# Shaping a minibinder for a bacterial DUF116 domain-containing protein

Target sequence: MLFSSFKKDTKEGLQRTIIRLNNGLVLREGHRTKKILLLLPHCLQIDKCDIRITHNIYNCKRCGRCEIKDLINIADEYNLNLSIATGGTLARKIVMEVRPDAIVAVACERDLSSGIVDIYPMPVIGIPNERPYGPCFNTQVDLKRVNEAILSLCKDVI

Starting binder sequence: KKKKKKKKKKKKKEEEEIVDEIERAIFFVLAFLLMMDDFTPDTMTKIIVKLTKLLSYLEEYIKKVKKKGGKKVVTELRMLAKELRKIIRLLIV

A model of the two together, with the target as the first chain:
Amino acid sequence: MLFSSFKKDTKEGLQRTIIRLNNGLVLREGHRTKKILLLLPHCLQIDKCDIRITHNIYNCKRCGRCEIKDLINIADEYNLNLSIATGGTLARKIVMEVRPDAIVAVACERDLSSGIVDIYPMPVIGIPNERPYGPCFNTQVDLKRVNEAILSLCKDVI
Amino acid sequence: KKKKKKKKKKKKKEEEEIVDEIERAIFFVLAFLLMMDDFTPDTMTKIIVKLTKLLSYLEEYIKKVKKKGGKKVVTELRMLAKELRKIIRLLIV
């Protein structure tokens, strides 16, 4: 595995670059989207929350201790399809069932870059999550970036 | 008037298509690099050589477009060249 002998920074740099180039392509093509899927990772839910949201995100009580409340509010405001994916297989199944015109996906850079390539040419705007407490644990997302991505996809439709 | 508007619209479309094709080429090279599990030193060298040739082509194309006054396209192509140079530097140990 000679690729694994690269510096960690090199691989992460390539992942960020592919996400940036992809997002630019999606935005420049000016997709006229009516059906947007907002696809979220489970790790945005605070670990101390007992409520099971993986099968129905609207089970959330909207207490505000994590950003799930805010993301539900965004999805309601723009009438989006909203789902939590717990892995690549489930994410592909959700996309095939929803059949969106475009996806706004939140995940780490590795998962975003892999997923973007895997479902190409489906339009995806990838938004890397923030990991103040490490990977896959109480992650956060820049809600401003989420709103901007959705607005960019909606402007020619609504 | 109709012919003038149609000619202007065609020219803009061609410029956008060139930028998009170069971005897709870079995107697919990066996708290839990320999805490959195993690179020999020889294979990695071949990839770096190919990316360097693409950068040279891009830089020569920028000079050509600049002489024709395509300032917006030049700005976009320079950003792509900057990204490509960064990628090449990341791959060189």

All structures and changes in binding described here are a computational model's predictions, not measurements.

## The nonpolar contacts and their surroundings

The first mutation, L90F, enlarges a leucine in binder helix 3 that rests against target T10 and G13 and makes a backbone hydrogen bond to T10. For this mutant, the interface is predicted to bind worse. No reliable pose emerges, so the new contacts are unknown, but a rigid ring may fit poorly so close to the target helix. The starting sequence remains the working design.

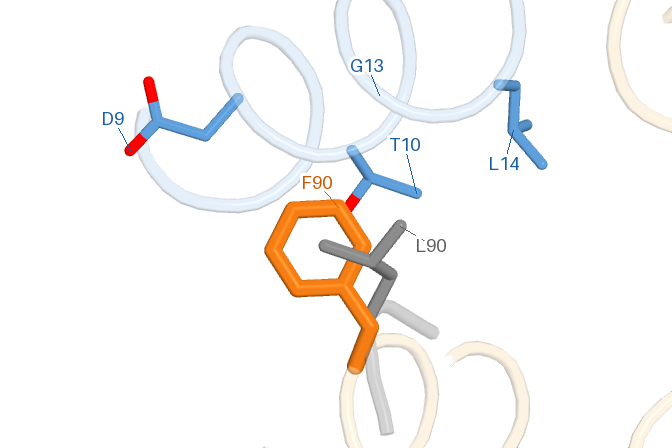
L90F near target D9, T10, G13 and L14, with the old side chain gray, the new one orange and target residues blue. Dashes in these pictures mark polar contacts in a single prediction; only those that persist from model to model count as bonds in the text.

F27L replaces a ring in binder helix 1 that touches target I18, N22, I116 and Y120. Swapped into the working design, it impairs modelled binding. The mutant cannot be placed with confidence. Leucine probably lacks the breadth to bridge these separate segments of the target, and F27 stays.

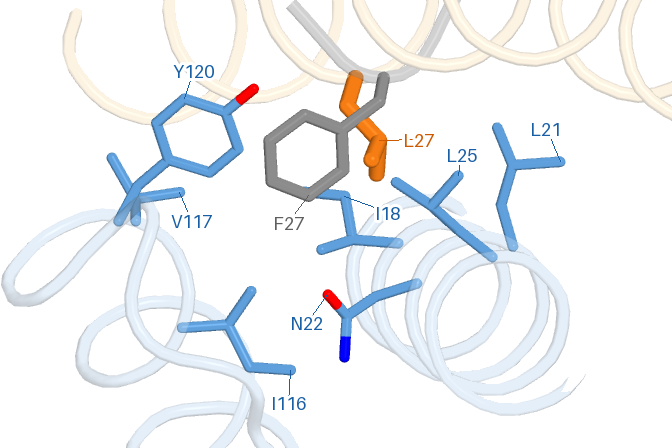
F27L among target I18, L21, N22, I116 and Y120.

A31L adds bulk where binder helix 1 meets target V117. If it goes ahead, the working design is expected to remain the better binder. The resulting geometry is uncertain, though a spot that alanine already fills may have no room for leucine.

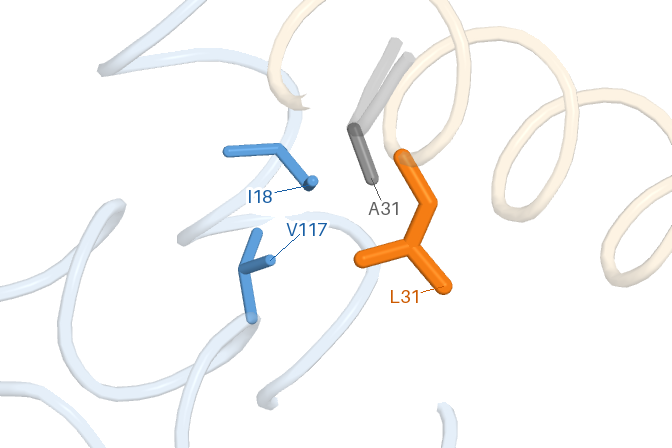
A31L beside target I18 and V117.

P41M changes a proline in binder helix 2 that has no consistent target contact. The computed interaction suffers, and proline is kept. With no dependable pose for the mutant, contacts do not explain the loss.

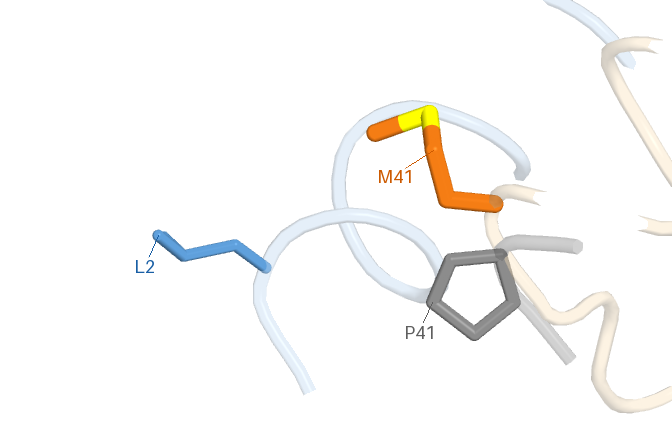
P41M near target L2.

## Helix 3 against the target helix

L80M substitutes a longer, unbranched side chain for a binder leucine that only grazes target L21. Should it be made, recognition of the target is predicted to improve. Methionine lies against target T17, R20 and L21, and binder L30 gains target L14, although binder E83 loses its salt bridge to target R20. Flexibility and reach plausibly let methionine cover surface that leucine misses. L80M joins the working design.

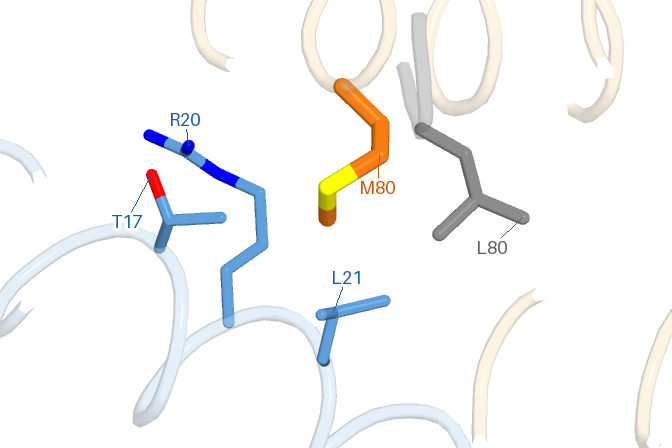
L80M with target T17, R20 and L21, the old binder overlaid on the new pose.

I87A + L90M alters two neighbors on binder helix 3, where I87 touches target L14 and T17, and L90 touches target T10. The predicted outcome for target engagement is a large loss. The model finds no trustworthy arrangement, and this mutant alone cannot assign the damage to either mutation. Neither is kept.

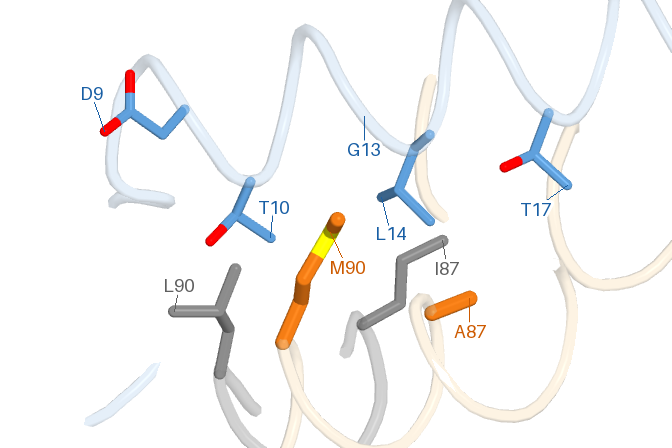
I87A + L90M beside target T10, G13, L14 and T17.

F27M + I87A combines the same truncation with replacement of the binder ring that now spans target I18, L21, N22, I116 and Y120. For this mutant, the modelled interface binds far worse, and the pair is dropped. Its pose is unresolved, but thinning the packing on two helices at once is a plausible cause.

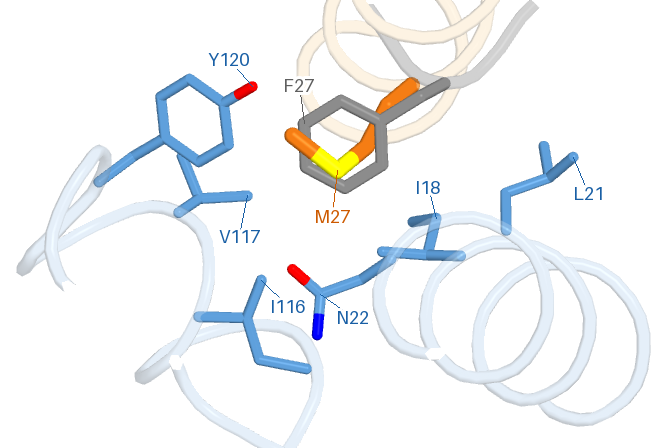
F27M among target I18, L21, N22, I116 and Y120.

I87A alone shortens the binder side chain lying on target L14 and T17. Introduced into the working design, it impairs predicted binding. Alanine scarcely reaches either residue, and a new salt bridge from binder D37 to target K11 apparently cannot replace that packing, so I87 stays. The loss is milder than in either double mutant, suggesting that L90M and F27M each add harm in those combinations.

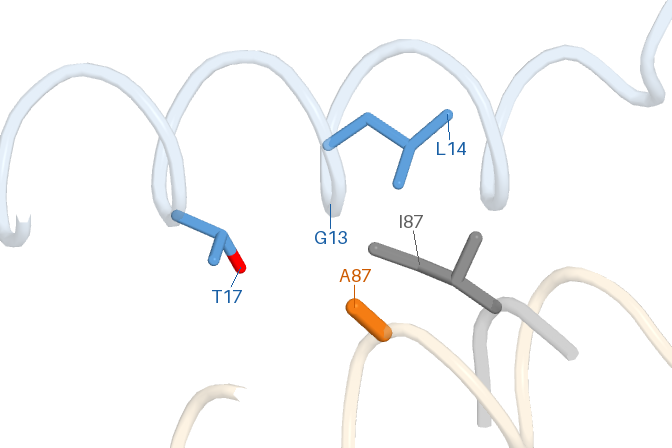
I87A facing target G13, L14 and T17.

## The face of helix 1

R24Q + M35Q puts glutamine at two binder positions. R24 forms a salt bridge with target E29 and a hydrogen bond to target Y120, while M35 contacts target S114 and V117. If the pair goes ahead, the working design is expected to be the better binder by far. No convincing pose results. Neutral, polar glutamine offers neither arginine's charge nor methionine's oily surface, and either loss could matter.

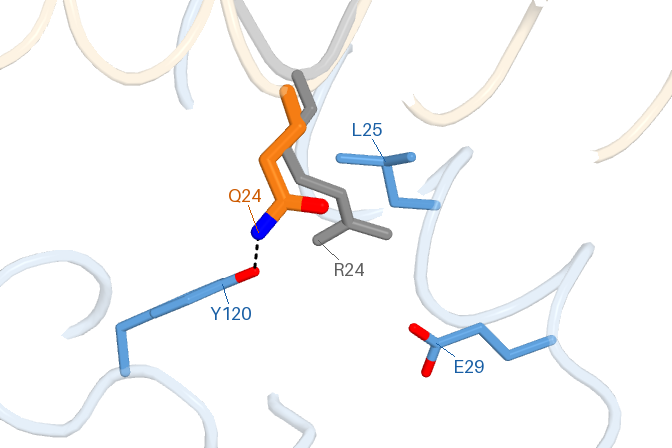
R24Q near target L25, E29 and Y120.

I26N places an amide where a binder isoleucine leans on target L21. The predicted interaction suffers greatly, so I26 stays. The new contacts cannot be established, but burying asparagine against leucine would probably strip water from the amide without supplying a hydrogen-bond partner.

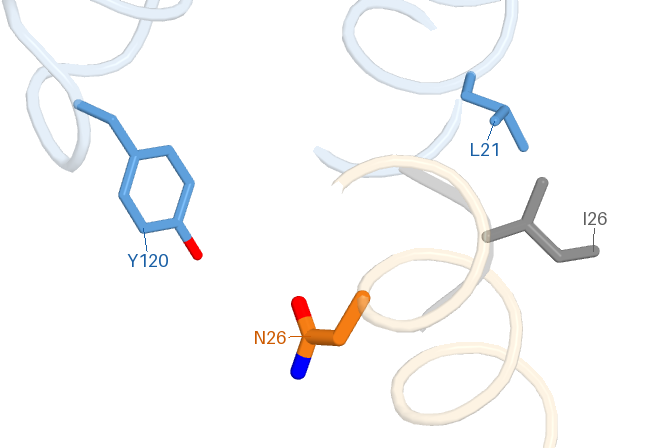
I26N with target L21 and Y120, the mutant overlaid on the earlier design's pose.

L33N replaces a binder leucine that just brushes target L14. Should it be made, modelled recognition deteriorates sharply, and it is not retained. Asparagine finds no lasting partner, while binder L30 and A31 lose target L14 and V117, respectively, and other contacts form. Leucine may therefore help seat the helix, a role for which asparagine, a poor helix former, is less suited.

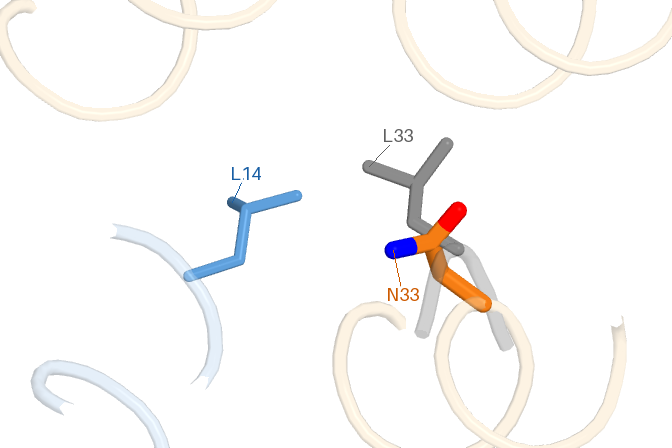
L33N beside target L14.

L34Y introduces an aromatic ring where the binder meets target I18 and S113. The computed outcome for engagement is a large loss, and leucine stays. The mutant has no well-defined placement, but tyrosine may be too bulky for the space between the target segments.

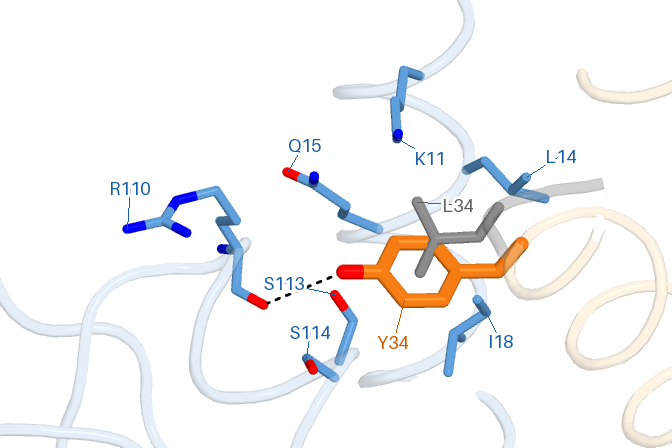
L34Y among target K11, L14, Q15, I18, S113 and S114.

## The rim, outer surface and loop

L77Y changes a leucine in binder helix 3 that makes no regular contact with the target. For this mutant, the interface is predicted to bind better. Tyrosine lightly touches target R28, and binder R24 gains contact with target L25. The ring may extend the interface's edge, though so faint a contact is only a partial explanation. L77Y is carried forward alongside L80M.

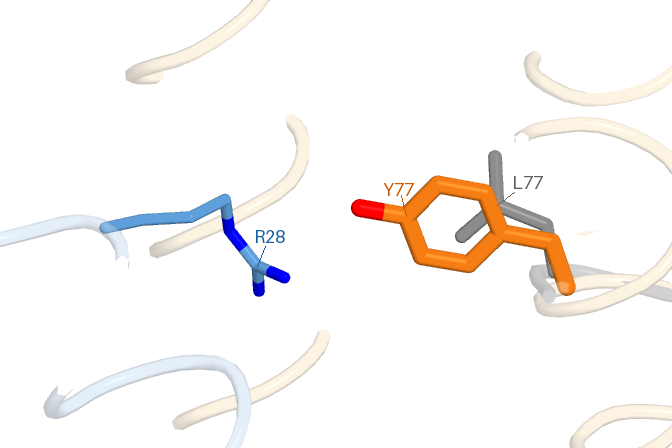
L77Y near target R28.

K63R exchanges one positive side chain for another in binder helix 2, away from the target. Swapped into the working design, it leaves predicted binding about the same. Arginine also stays out of contact, which probably explains the result, and lysine is retained.

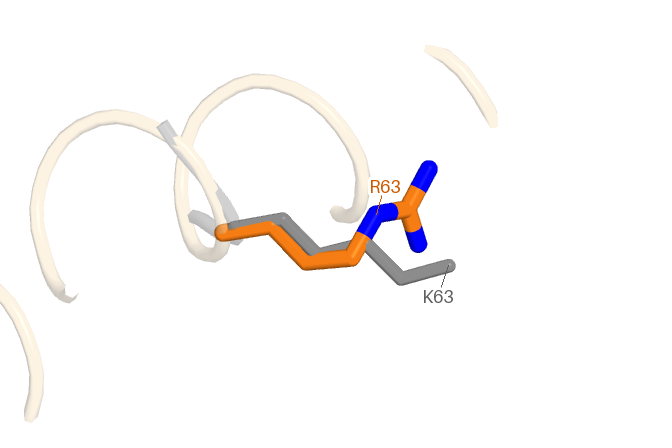
K63R, with no target residue close enough to draw.

D37N + D38E modifies the binder loop after helix 1, where D37 skims target F3 and S4, and D38 skims target M1. If the pair goes ahead, the working design is expected to be roughly matched. Binder N37 remains marginal, E38 settles against target S4, and binder F39 gains a backbone hydrogen bond with target F3, while binder R24 loses target L25. These shifts may be minor or may cancel, and the pair is not adopted.

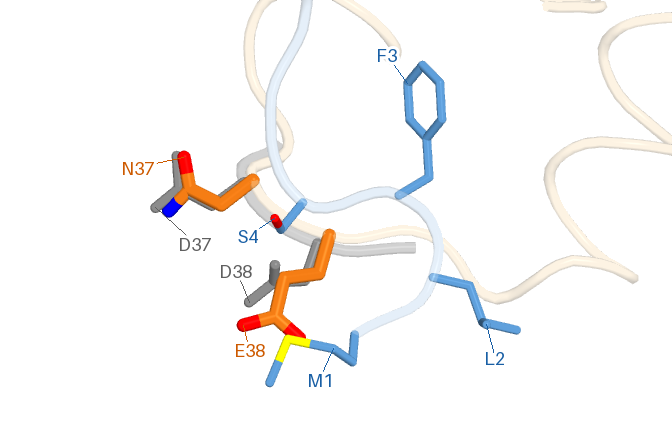
D37N + D38E beside target M1, L2, F3 and S4.

## The ends of the helix 1 contact surface

L34I moves the branch point of a binder side chain that now touches target K11, Q15 and I18. The modelled interaction suffers, and the working design stands. Isoleucine keeps target Q15 and I18 but loses K11, and binder R24 and F27 lose target L25 and L21, respectively. The same volume in a different shape may nudge the helix out of position.

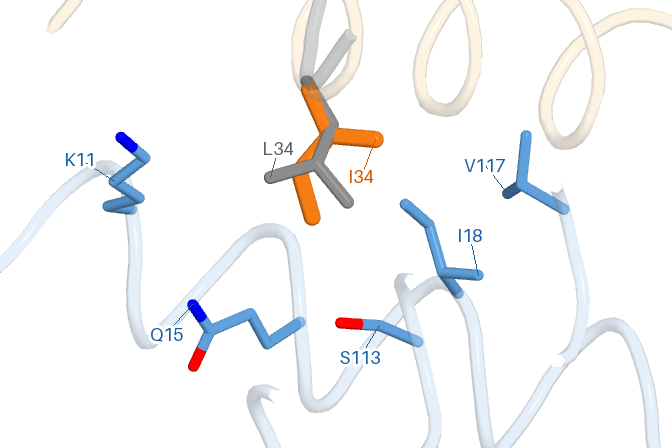
L34I among target K11, Q15, I18, S113 and V117.

E23M + L34V shrinks that same leucine and replaces a binder glutamate that lies on target L21 and L25 and forms a salt bridge with target R28. Should both be made, recognition is predicted to improve. Methionine keeps both leucine contacts without the salt bridge, and valine meets target L14 and I18. Binder Y77 now rests on target R28, and binder E83 bonds to target T17 and R20, although binder F27 and L30 give up some packing. Methionine may suit the leucine patch, and the smaller valine may let the helices resettle, but neither mutation is tested alone. Both enter the working design.

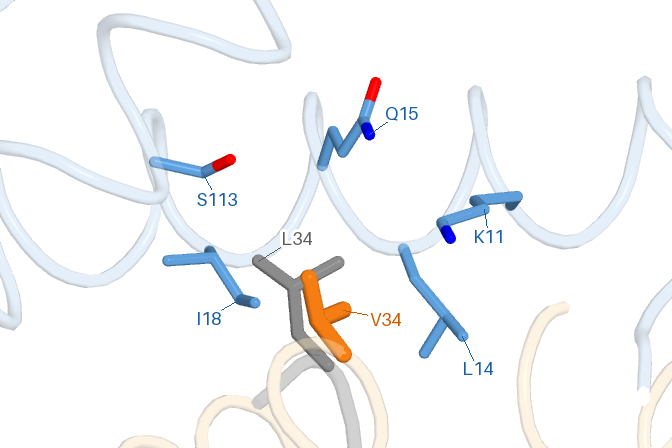
L34V among target K11, L14, Q15, I18 and S113.

## The whole interface

The best design carries E23M + L34V + L77Y + L80M and is predicted to bind far better than the start, with a confidently modelled interface.

Final binder sequence: KKKKKKKKKKKKKEEEEIVDEIMRAIFFVLAFLVMMDDFTPDTMTKIIVKLTKLLSYLEEYIKKVKKKGGKKVVTEYRMMAKELRKIIRLLIV

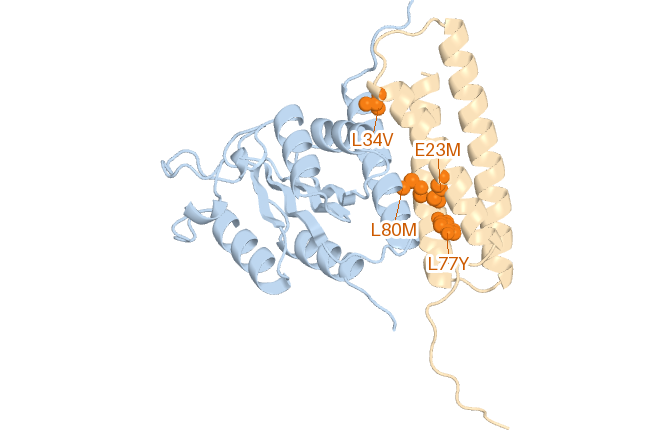
The final complex, with the target pale blue, the binder pale orange and side chains that differ from the start as orange spheres.

The predictions favor a continuous nonpolar surface against target L14, T17, I18, L21 and L25, extending to I116 and V117. On the binder, this means an aromatic ring at 27, aliphatic bulk at 26 and 87, a small residue at 31, flexible methionine at 80, and methionine at 23 paired with valine at 34. Binder L33, P41 and L90 also appear worth keeping, despite modest direct contact.

At the rim, the predictions favor tyrosine at 77 beside target R28. Binder D20, R24 and E83 supply complementary charges to target R28, E29 and R20, respectively, although their separate contributions are untested. The changes to avoid, according to the model, are asparagine at 26 or 33, glutamine at both 24 and 35, smaller side chains at 27 or 87, added bulk at 31 or 90, and tyrosine or isoleucine at 34.